The target is an ATP-binding protein from Anaerosphaera multitolerans, annotated as part of a fluoroquinolone exporter; the sequence used here may be just one domain. Its binding site was a largely hydrophobic set of strands with flanking helices and loops.

Target sequence: MRQRLTFARALLNRPRYLFLDEPTSGLDPKTAVGIRELINEQKARGAAVFLTTHSMELADALSDTVAFLYGGEIAACDTPEALKRKYGKRDVRVRYLENGEEREKTFSMDEKAALSAFLTQAEVVKIHSQEATLEEIFLQVTGKELSA

Starting binder, an 85-residue miniprotein: SSESLRRLIERLRRRARDEEANRRLASGEALVFVPKGDEALRRGLAEAMRRAVERVSREGVSPVEGVRQIIEAIIAFFERELARQ

Here is the predicted structure of the unmutated complex.
Amino acid sequence: MRQRLTFARALLNRPRYLFLDEPTSGLDPKTAVGIRELINEQKARGAAVFLTTHSMELADALSDTVAFLYGGEIAACDTPEALKRKYGKRDVRVRYLENGEEREKTFSMDEKAALSAFLTQAEVVKIHSQEATLEEIFLQVTGKELSA
Amino acid sequence: SSESLRRLIERLRRRARDEEANRRLASGEALVFVPKGDEALRRGLAEAMRRAVERVSREGVSPVEGVRQIIEAIIAFFERELARQ
């Protein structure tokens, strides 16, 4: 509560350049949404925003350009959409019935034969496609380096 | 690695020279850094960015030039990090 009021008061000066360090760290979800909305308002009025965060959710929601850093090295730097396109796996979630209970199984779009076979055999309730999150992309890029 | 950091620095240099991208940033965009797993790096980067924003905010330069100068300060931070390796 108080942090949002203090944040809002600082923004009344309509700064041309806004620096934020971990602006939602330690906040409950409702307060974090409020801070994100205030940052978006600053963008809409023309402020240049420079932000550091370890929250992939905030980065996904706010970034026009995002740079992932691990161990002092870059893992990736681009728009969130371009990163999702370059590194993302598109997943398909299938919800189905097994002995009257709902279950869920996930397939990669690269597993077309397995997905087709499963859809033929299962009592399907619902199918969802899902894009990779920035967190999944980060793990993909850095996890390969660690396993080597 | 030193190679990865050099690539970041070169990418940021290209970004700093991209007048169209700088104009968009100066007109209401966000440049976000996500330093995972290295709190000391995060604090150093955050401090460098904070100082650059404060300095540029006091200057009378155009918005596009101000954004470019802030990005240059970020580059300088990473150049110092590279030199420590």

All structures and outcomes here came from computational prediction, and real binding may differ.

The binder's single strand, residues 30–36, paired with two target strands, around Leu51 and Ala67. Its third and fourth helices covered target Tyr17, Phe19 and Phe50, while its first lay near target Ile74. Each step was made on the reference, meaning the best design so far, and compared with it. Replaced residues are always the binder's, and their contact partners are the target's.

## Step 1: S1Y + V32I + L45P

Ser1 had no steady partner, the strand's Val32 sat against Leu51, Ala59 and Ser63, and Leu45 in the third helix touched Thr52. The variant scored about level with the reference and was not kept. Tyr1 reached target Tyr70, Ile32 added Leu62, and Pro45 met Leu69, but binder Arg42 lost its salt bridge to Asp21. These changes may have cancelled out.

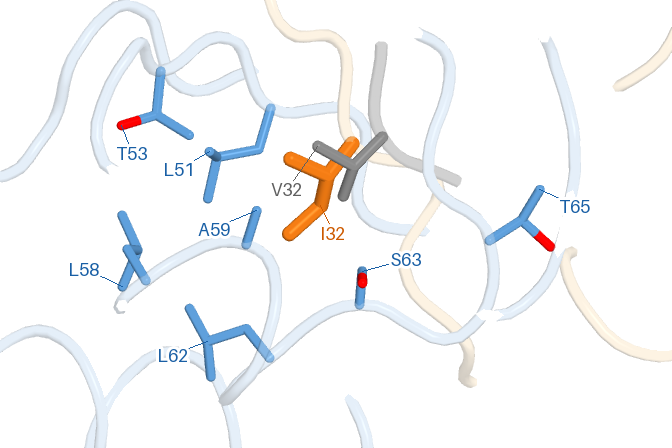
V32I near target Leu51, Ala59, Leu62 and Ser63, with the old side chain gray, the new one orange and target residues blue. Here and below, any dashes link polar atoms that lie close in one sampled model; only those that persist from model to model count as bonds in the text.

## Step 2: L5M + V56I + I70P

Leu5 grazed Gly72, Val56 touched Tyr17, and Ile70 in the fourth helix lay against Tyr17 and Phe50. The result was a large predicted loss. Met5 and Ile56 kept the old contacts, while Pro70 retained only Phe50. Proline disrupts helical hydrogen bonding, making it the likeliest cause, though it was not tested alone.

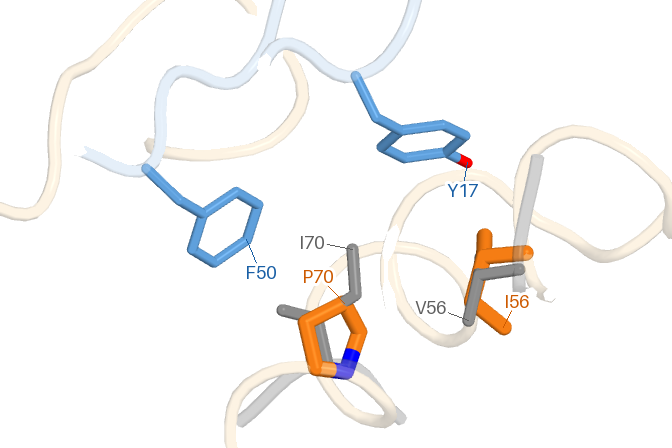
I70P and V56I beside target Tyr17 and Phe50.

## Step 3: L31R

Leu31 formed backbone hydrogen bonds with Val49 and Leu51 and rested against Phe50 and Thr65. With arginine there, the design was a far poorer predicted binder and could not be placed reliably on the target. Burying a charge in this hydrophobic spot was probably too costly.

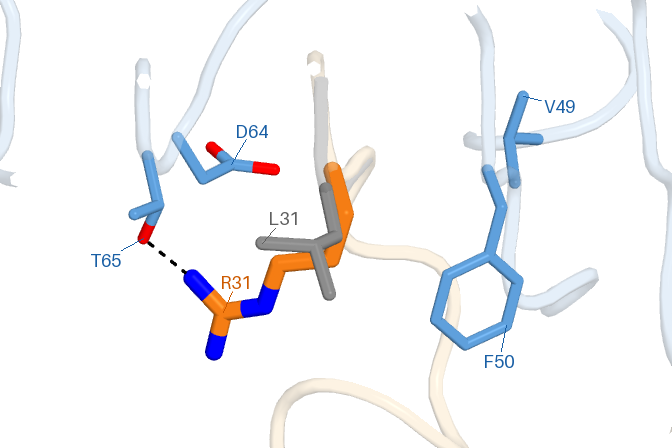
L31R with target Val49, Phe50, Asp64 and Thr65.

## Step 4: A26N + A30T + V53W

Ala26 brushed Gly46 and Ala48. Ala30 fitted against Lys43 and Val49 while its backbone bonded to Asp64 and Thr65, and Val53 touched Tyr17 and Phe19. The variant scored far below the reference, with no dependable binding arrangement. All three side chains grew, so crowding was plausible at more than one position.

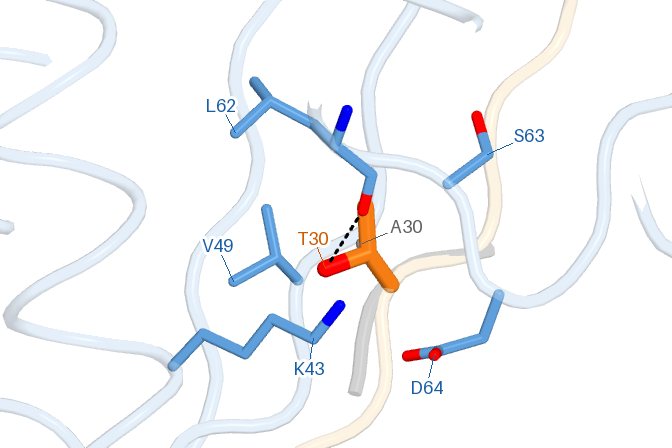
A30T among target Lys43, Val49, Leu62 and Asp64.

## Step 5: E29L + A30I + L31I

Glu29 made a backbone bond to Val49 and sat near the like-charged Asp64, just ahead of the strand-pairing Ala30 and Leu31. Replacing all three brought a large predicted loss and left the complex uncertain. Any relief from charge repulsion may have been outweighed by fitting two branched isoleucines into the strand.

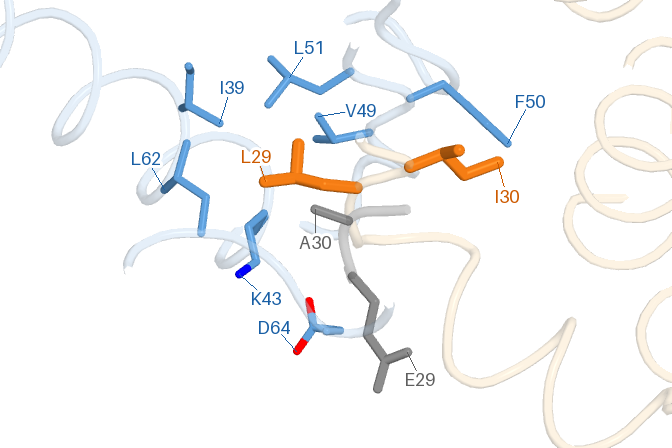
A30I and E29L, laid onto the earlier design's pose, near target Lys43, Val49 and Asp64.

## Step 6: R11Y

Arg11 in the first helix touched Cys77 and hydrogen-bonded to its backbone. Tyrosine made no appreciable difference to predicted binding, and the reference stayed. Tyr11 lost the bond but lay against both Thr65 and Cys77, apparently an even trade.

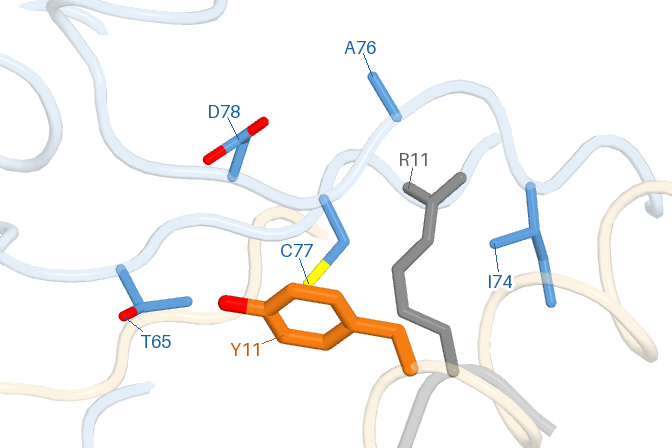
R11Y near target Thr65 and Cys77.

## Step 7: R11V + L25I + V34D

Arg11 met Cys77, Leu25 in the second helix covered Ala48 and Phe50, and the strand's Val34 nestled among Thr53, Met56 and Phe68. This combination was a much poorer predicted binder, with no trustworthy placement. Aspartate was the main suspect, since it favors strands poorly and would put a charge among mostly nonpolar neighbors.

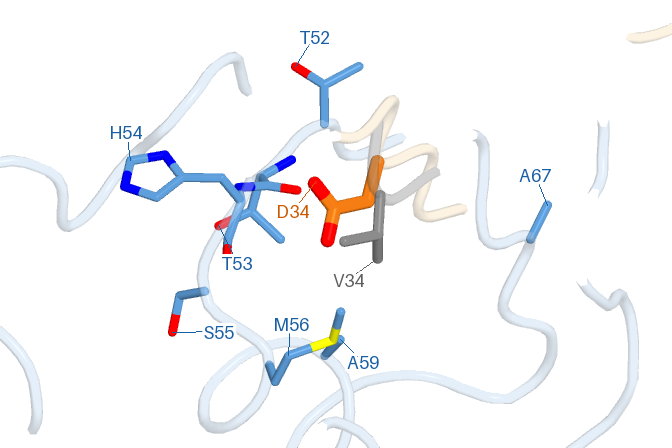
V34D, laid onto the earlier design's pose, near target Thr53, Met56 and Ala67.

## Step 8: E29I + V56A + P63V

Glu29 lay beside Val49 and Asp64, Val56 touched Tyr17, and Pro63 at the start of the fourth helix met Arg16. The design scored far below the reference, and its position on the target was unresolved. Alanine may have covered Tyr17 less well, but the three effects could not be separated.

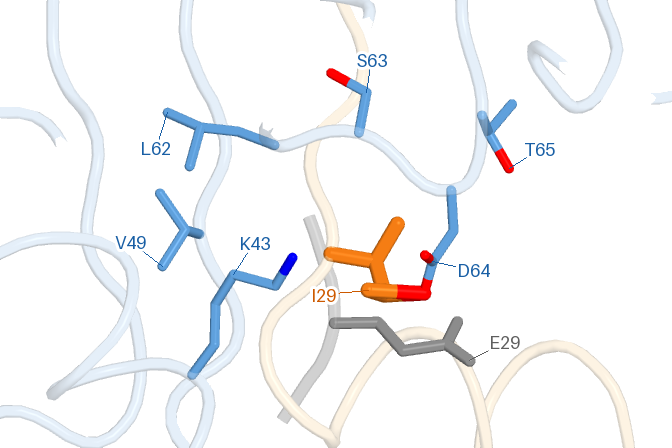
E29I near target Lys43, Val49 and Asp64.

## Step 9: L8F + A30W + V67W

Leu8 contacted Leu69 and Ile74, Ala30 sat against Lys43 and Val49, and Val67 touched Tyr17. A large predicted loss followed, without a reliable complex. The aromatic rings probably needed more room than was available, particularly at position 30.

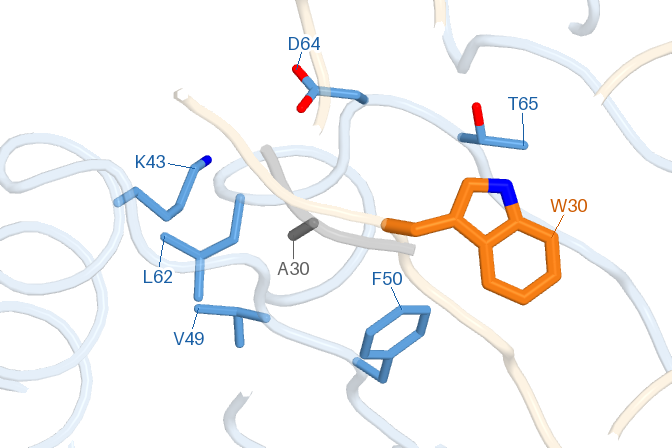
A30W among target Lys43, Val49, Leu62 and Asp64.

## Step 10: L25E + R50K + I74Y

Leu25 covered Ala48 and Phe50, Arg50 leaned on Phe19, and binder Ile74 only skimmed Phe50. The variant was a far poorer predicted binder and found no convincing fit. Glutamate on a hydrophobic patch could explain this, as could the bulkier tyrosine.

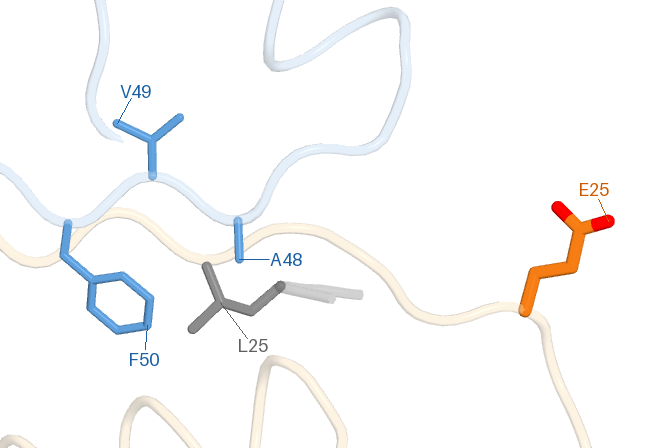
L25E, laid onto the earlier design's pose, beside target Ala48, Val49 and Phe50.

## Step 11: V67M

Val67 in the fourth helix rested against Tyr17. Methionine alone produced a large predicted loss and an uncertain binding mode. Both residues are hydrophobic, so length or shape was probably the problem, a reading consistent with the earlier variant carrying tryptophan here.

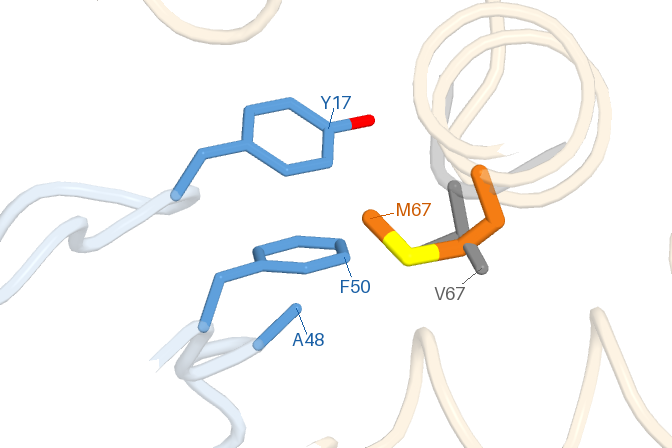
V67M near target Tyr17, Ala48 and Phe50.

## Step 12: F33Y

Phe33, in mid-strand, bonded through its backbone to Leu51 and Thr53 and set its ring against Ala67 and Leu69. The tyrosine version scored far below the reference. It kept the backbone bonds and Ala67 but lost Leu69, and binder Met49 lost Thr52. These modest shifts did not fully explain the drop; burying the hydroxyl may have been unfavorable.

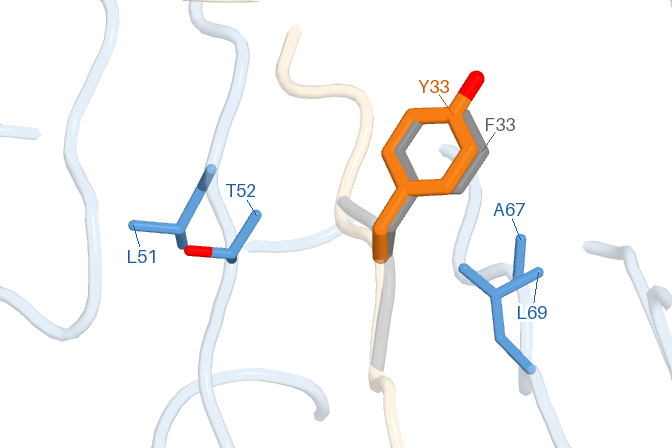
F33Y among target Leu51, Thr52, Ala67 and Leu69.

## Step 13: E29K + L31H + P35E

Glu29 neighbored Asp64, Leu31 lay against Phe50 and Thr65, and Pro35 touched Leu69. Together the replacements gave a much poorer predicted binder that could not be positioned with confidence. Lysine might have complemented Asp64, but the other two put polar groups at hydrophobic contacts, echoing L31R.

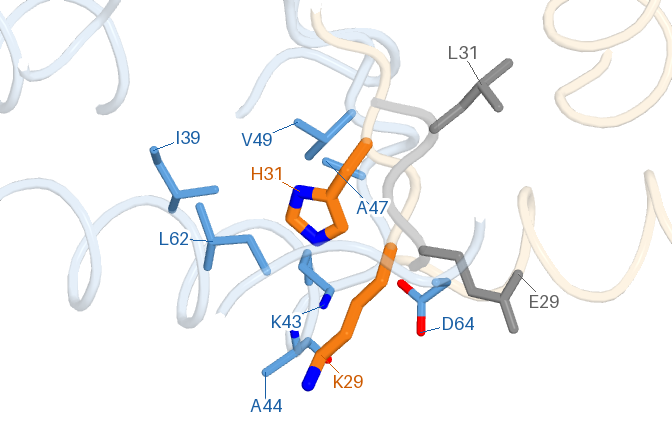
L31H and E29K, laid onto the earlier design's pose, near target Lys43, Val49 and Asp64.

## Step 14: I70Y

Ile70 touched both Tyr17 and Phe50. Tyrosine caused a large predicted loss, and no reliable arrangement emerged. Along with the proline variant, this suggested that the position needed isoleucine's compact, helix-compatible shape.

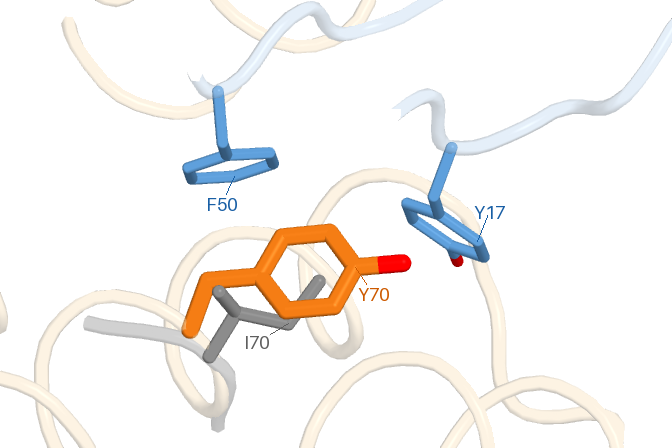
I70Y, laid onto the earlier design's pose, beside target Tyr17 and Phe50.

## Step 15: L41M

Leu41 in the third helix made only glancing contact with Leu69. The variant scored about the same as the reference and was set aside. Met41 just brushed Gly72, so this peripheral position seemed to contribute little either way.

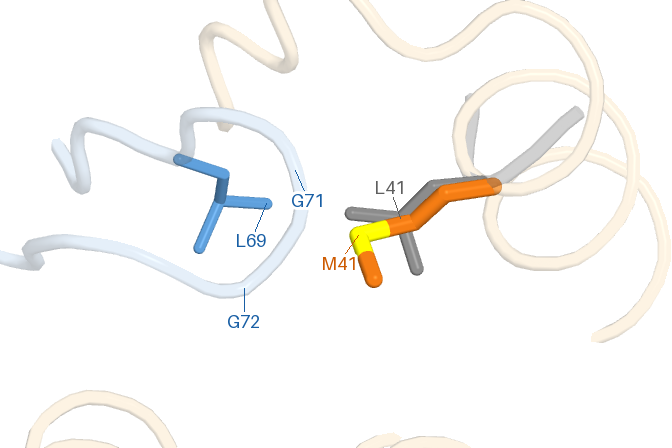
L41M near target Leu69, Gly71 and Gly72.

## Step 16: S4G

Ser4 in the first helix lay against Glu73. Glycine brought a predicted gain, and this design became the reference. Gly4 formed a backbone hydrogen bond with Glu73, binder Leu5 formed one with Gly72, and binder Ser1 and Lys36 picked up Glu73 and Tyr70, respectively. Removing the side chain probably let the backbones approach more closely.

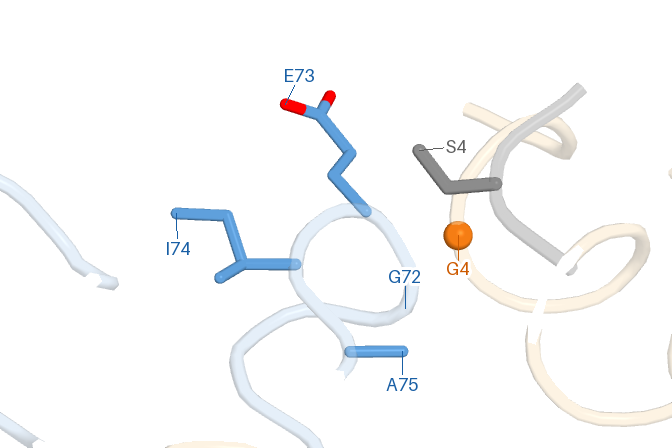
S4G beside target Gly72, Glu73 and Ile74.

## Step 17: L8H + L25M + K36H

In the new reference, Leu8 touched Leu69 and Leu25 covered Ala48 and Phe50. Lys36 contacted Tyr70 and Phe138, with backbone bonds to Leu69 and Gly71. The variant scored below the reference and was dropped. His8 shifted to Ile74, bonding to its backbone, Met25 kept both partners, and His36 lost the Gly71 bond. The backbone bonds from binder Gly4 and Leu5 also vanished, which may have undone the previous step's benefit.

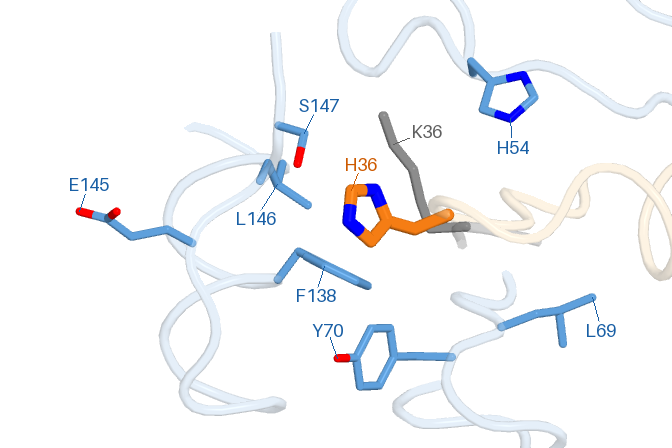
K36H near target Leu69, Tyr70 and Phe138.

## Step 18: R13K + P35I + S57E

Arg13 had no steady partner, the strand's Pro35 now only skimmed Thr53 and Leu69, and Ser57 in the third helix grazed Tyr17. This was a better predicted binder and became the reference. Lys13 still had no steady contact, but Ile35 settled against Leu69 and Glu57 against Tyr17. Binder Lys36 gained a bond to the His54 backbone, while Leu5 lost its bond to Gly72. Isoleucine suits strands better than proline, and glutamate reaches further than serine, so either could have helped.

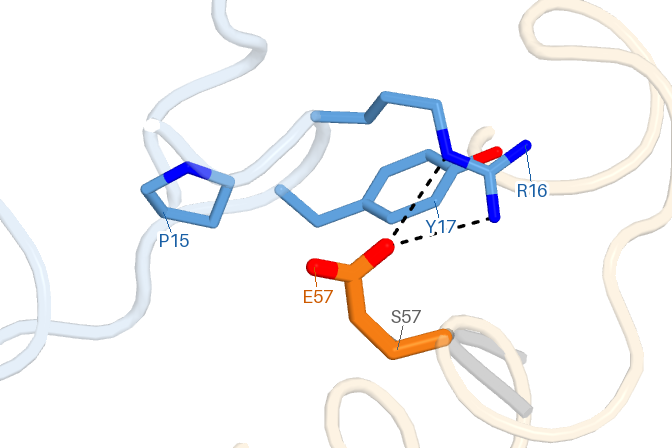
S57E near target Pro15, Arg16 and Tyr17.

## Step 19: G28E

Gly28, in the loop before the strand, lightly touched Lys43, Gly46 and Ala47. Glutamate led to a large predicted loss. Glu28 only brushed Lys43 and Asp64; binder Arg11 gained a salt bridge to Asp78, but Gly4 lost a backbone bond to Gly72 and Leu25 lost Ala48. The loop may have needed glycine's flexibility, and another negative charge near Asp64 may have added repulsion.

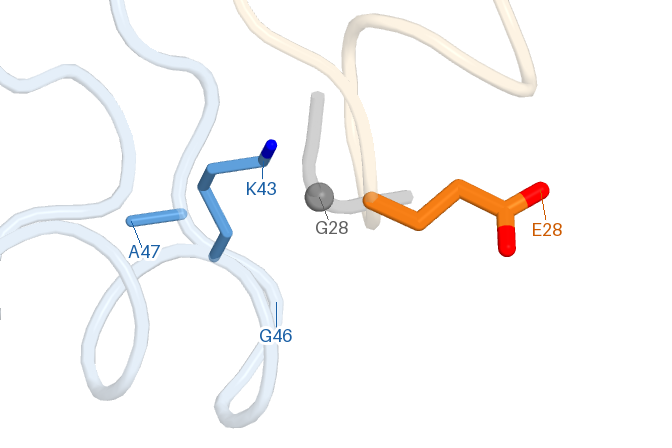
G28E near target Lys43, Gly46 and Ala47.

## The final design and what the target wants

The best design came from step 18 and carried S4G + R13K + P35I + S57E. It was a far better predicted binder than the start, with a confidently modelled interface.

Final sequence: SSEGLRRLIERLKRRARDEEANRRLASGEALVFVIKGDEALRRGLAEAMRRAVERVEREGVSPVEGVRQIIEAIIAFFERELARQ

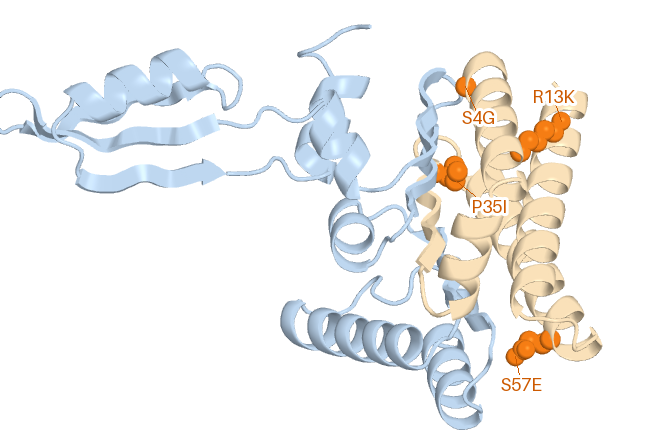
The final complex, with the target pale blue, the binder pale orange and side chains that differ from the start as orange spheres.

The predictions favored a binder strand hydrogen-bonded to target strands on both sides. That strand carried small Ala30, hydrophobic Leu31, Val32, Phe33, Val34 and Ile35, and then Lys36, reaching target Tyr70 and Phe138. Positions 31 and 33 had the clearest evidence, since a charge at the first or an added hydroxyl at the second was enough for a large predicted loss. The preferences at 30, 34 and 35 rested on combined replacements.

Over target Tyr17, Phe19 and Phe50, the predictions favored closely fitted aliphatic side chains, especially binder Val67 and Ile70, supported by Leu25, Met49, Val53 and Val56. Glycine was preferred at binder positions 4 and 28, while 11 and 41 each tolerated a different side chain. The changes to avoid, by these predictions, were polar groups at the strand's hydrophobic contacts, larger residues against the aromatic patch, and probably proline within the fourth helix.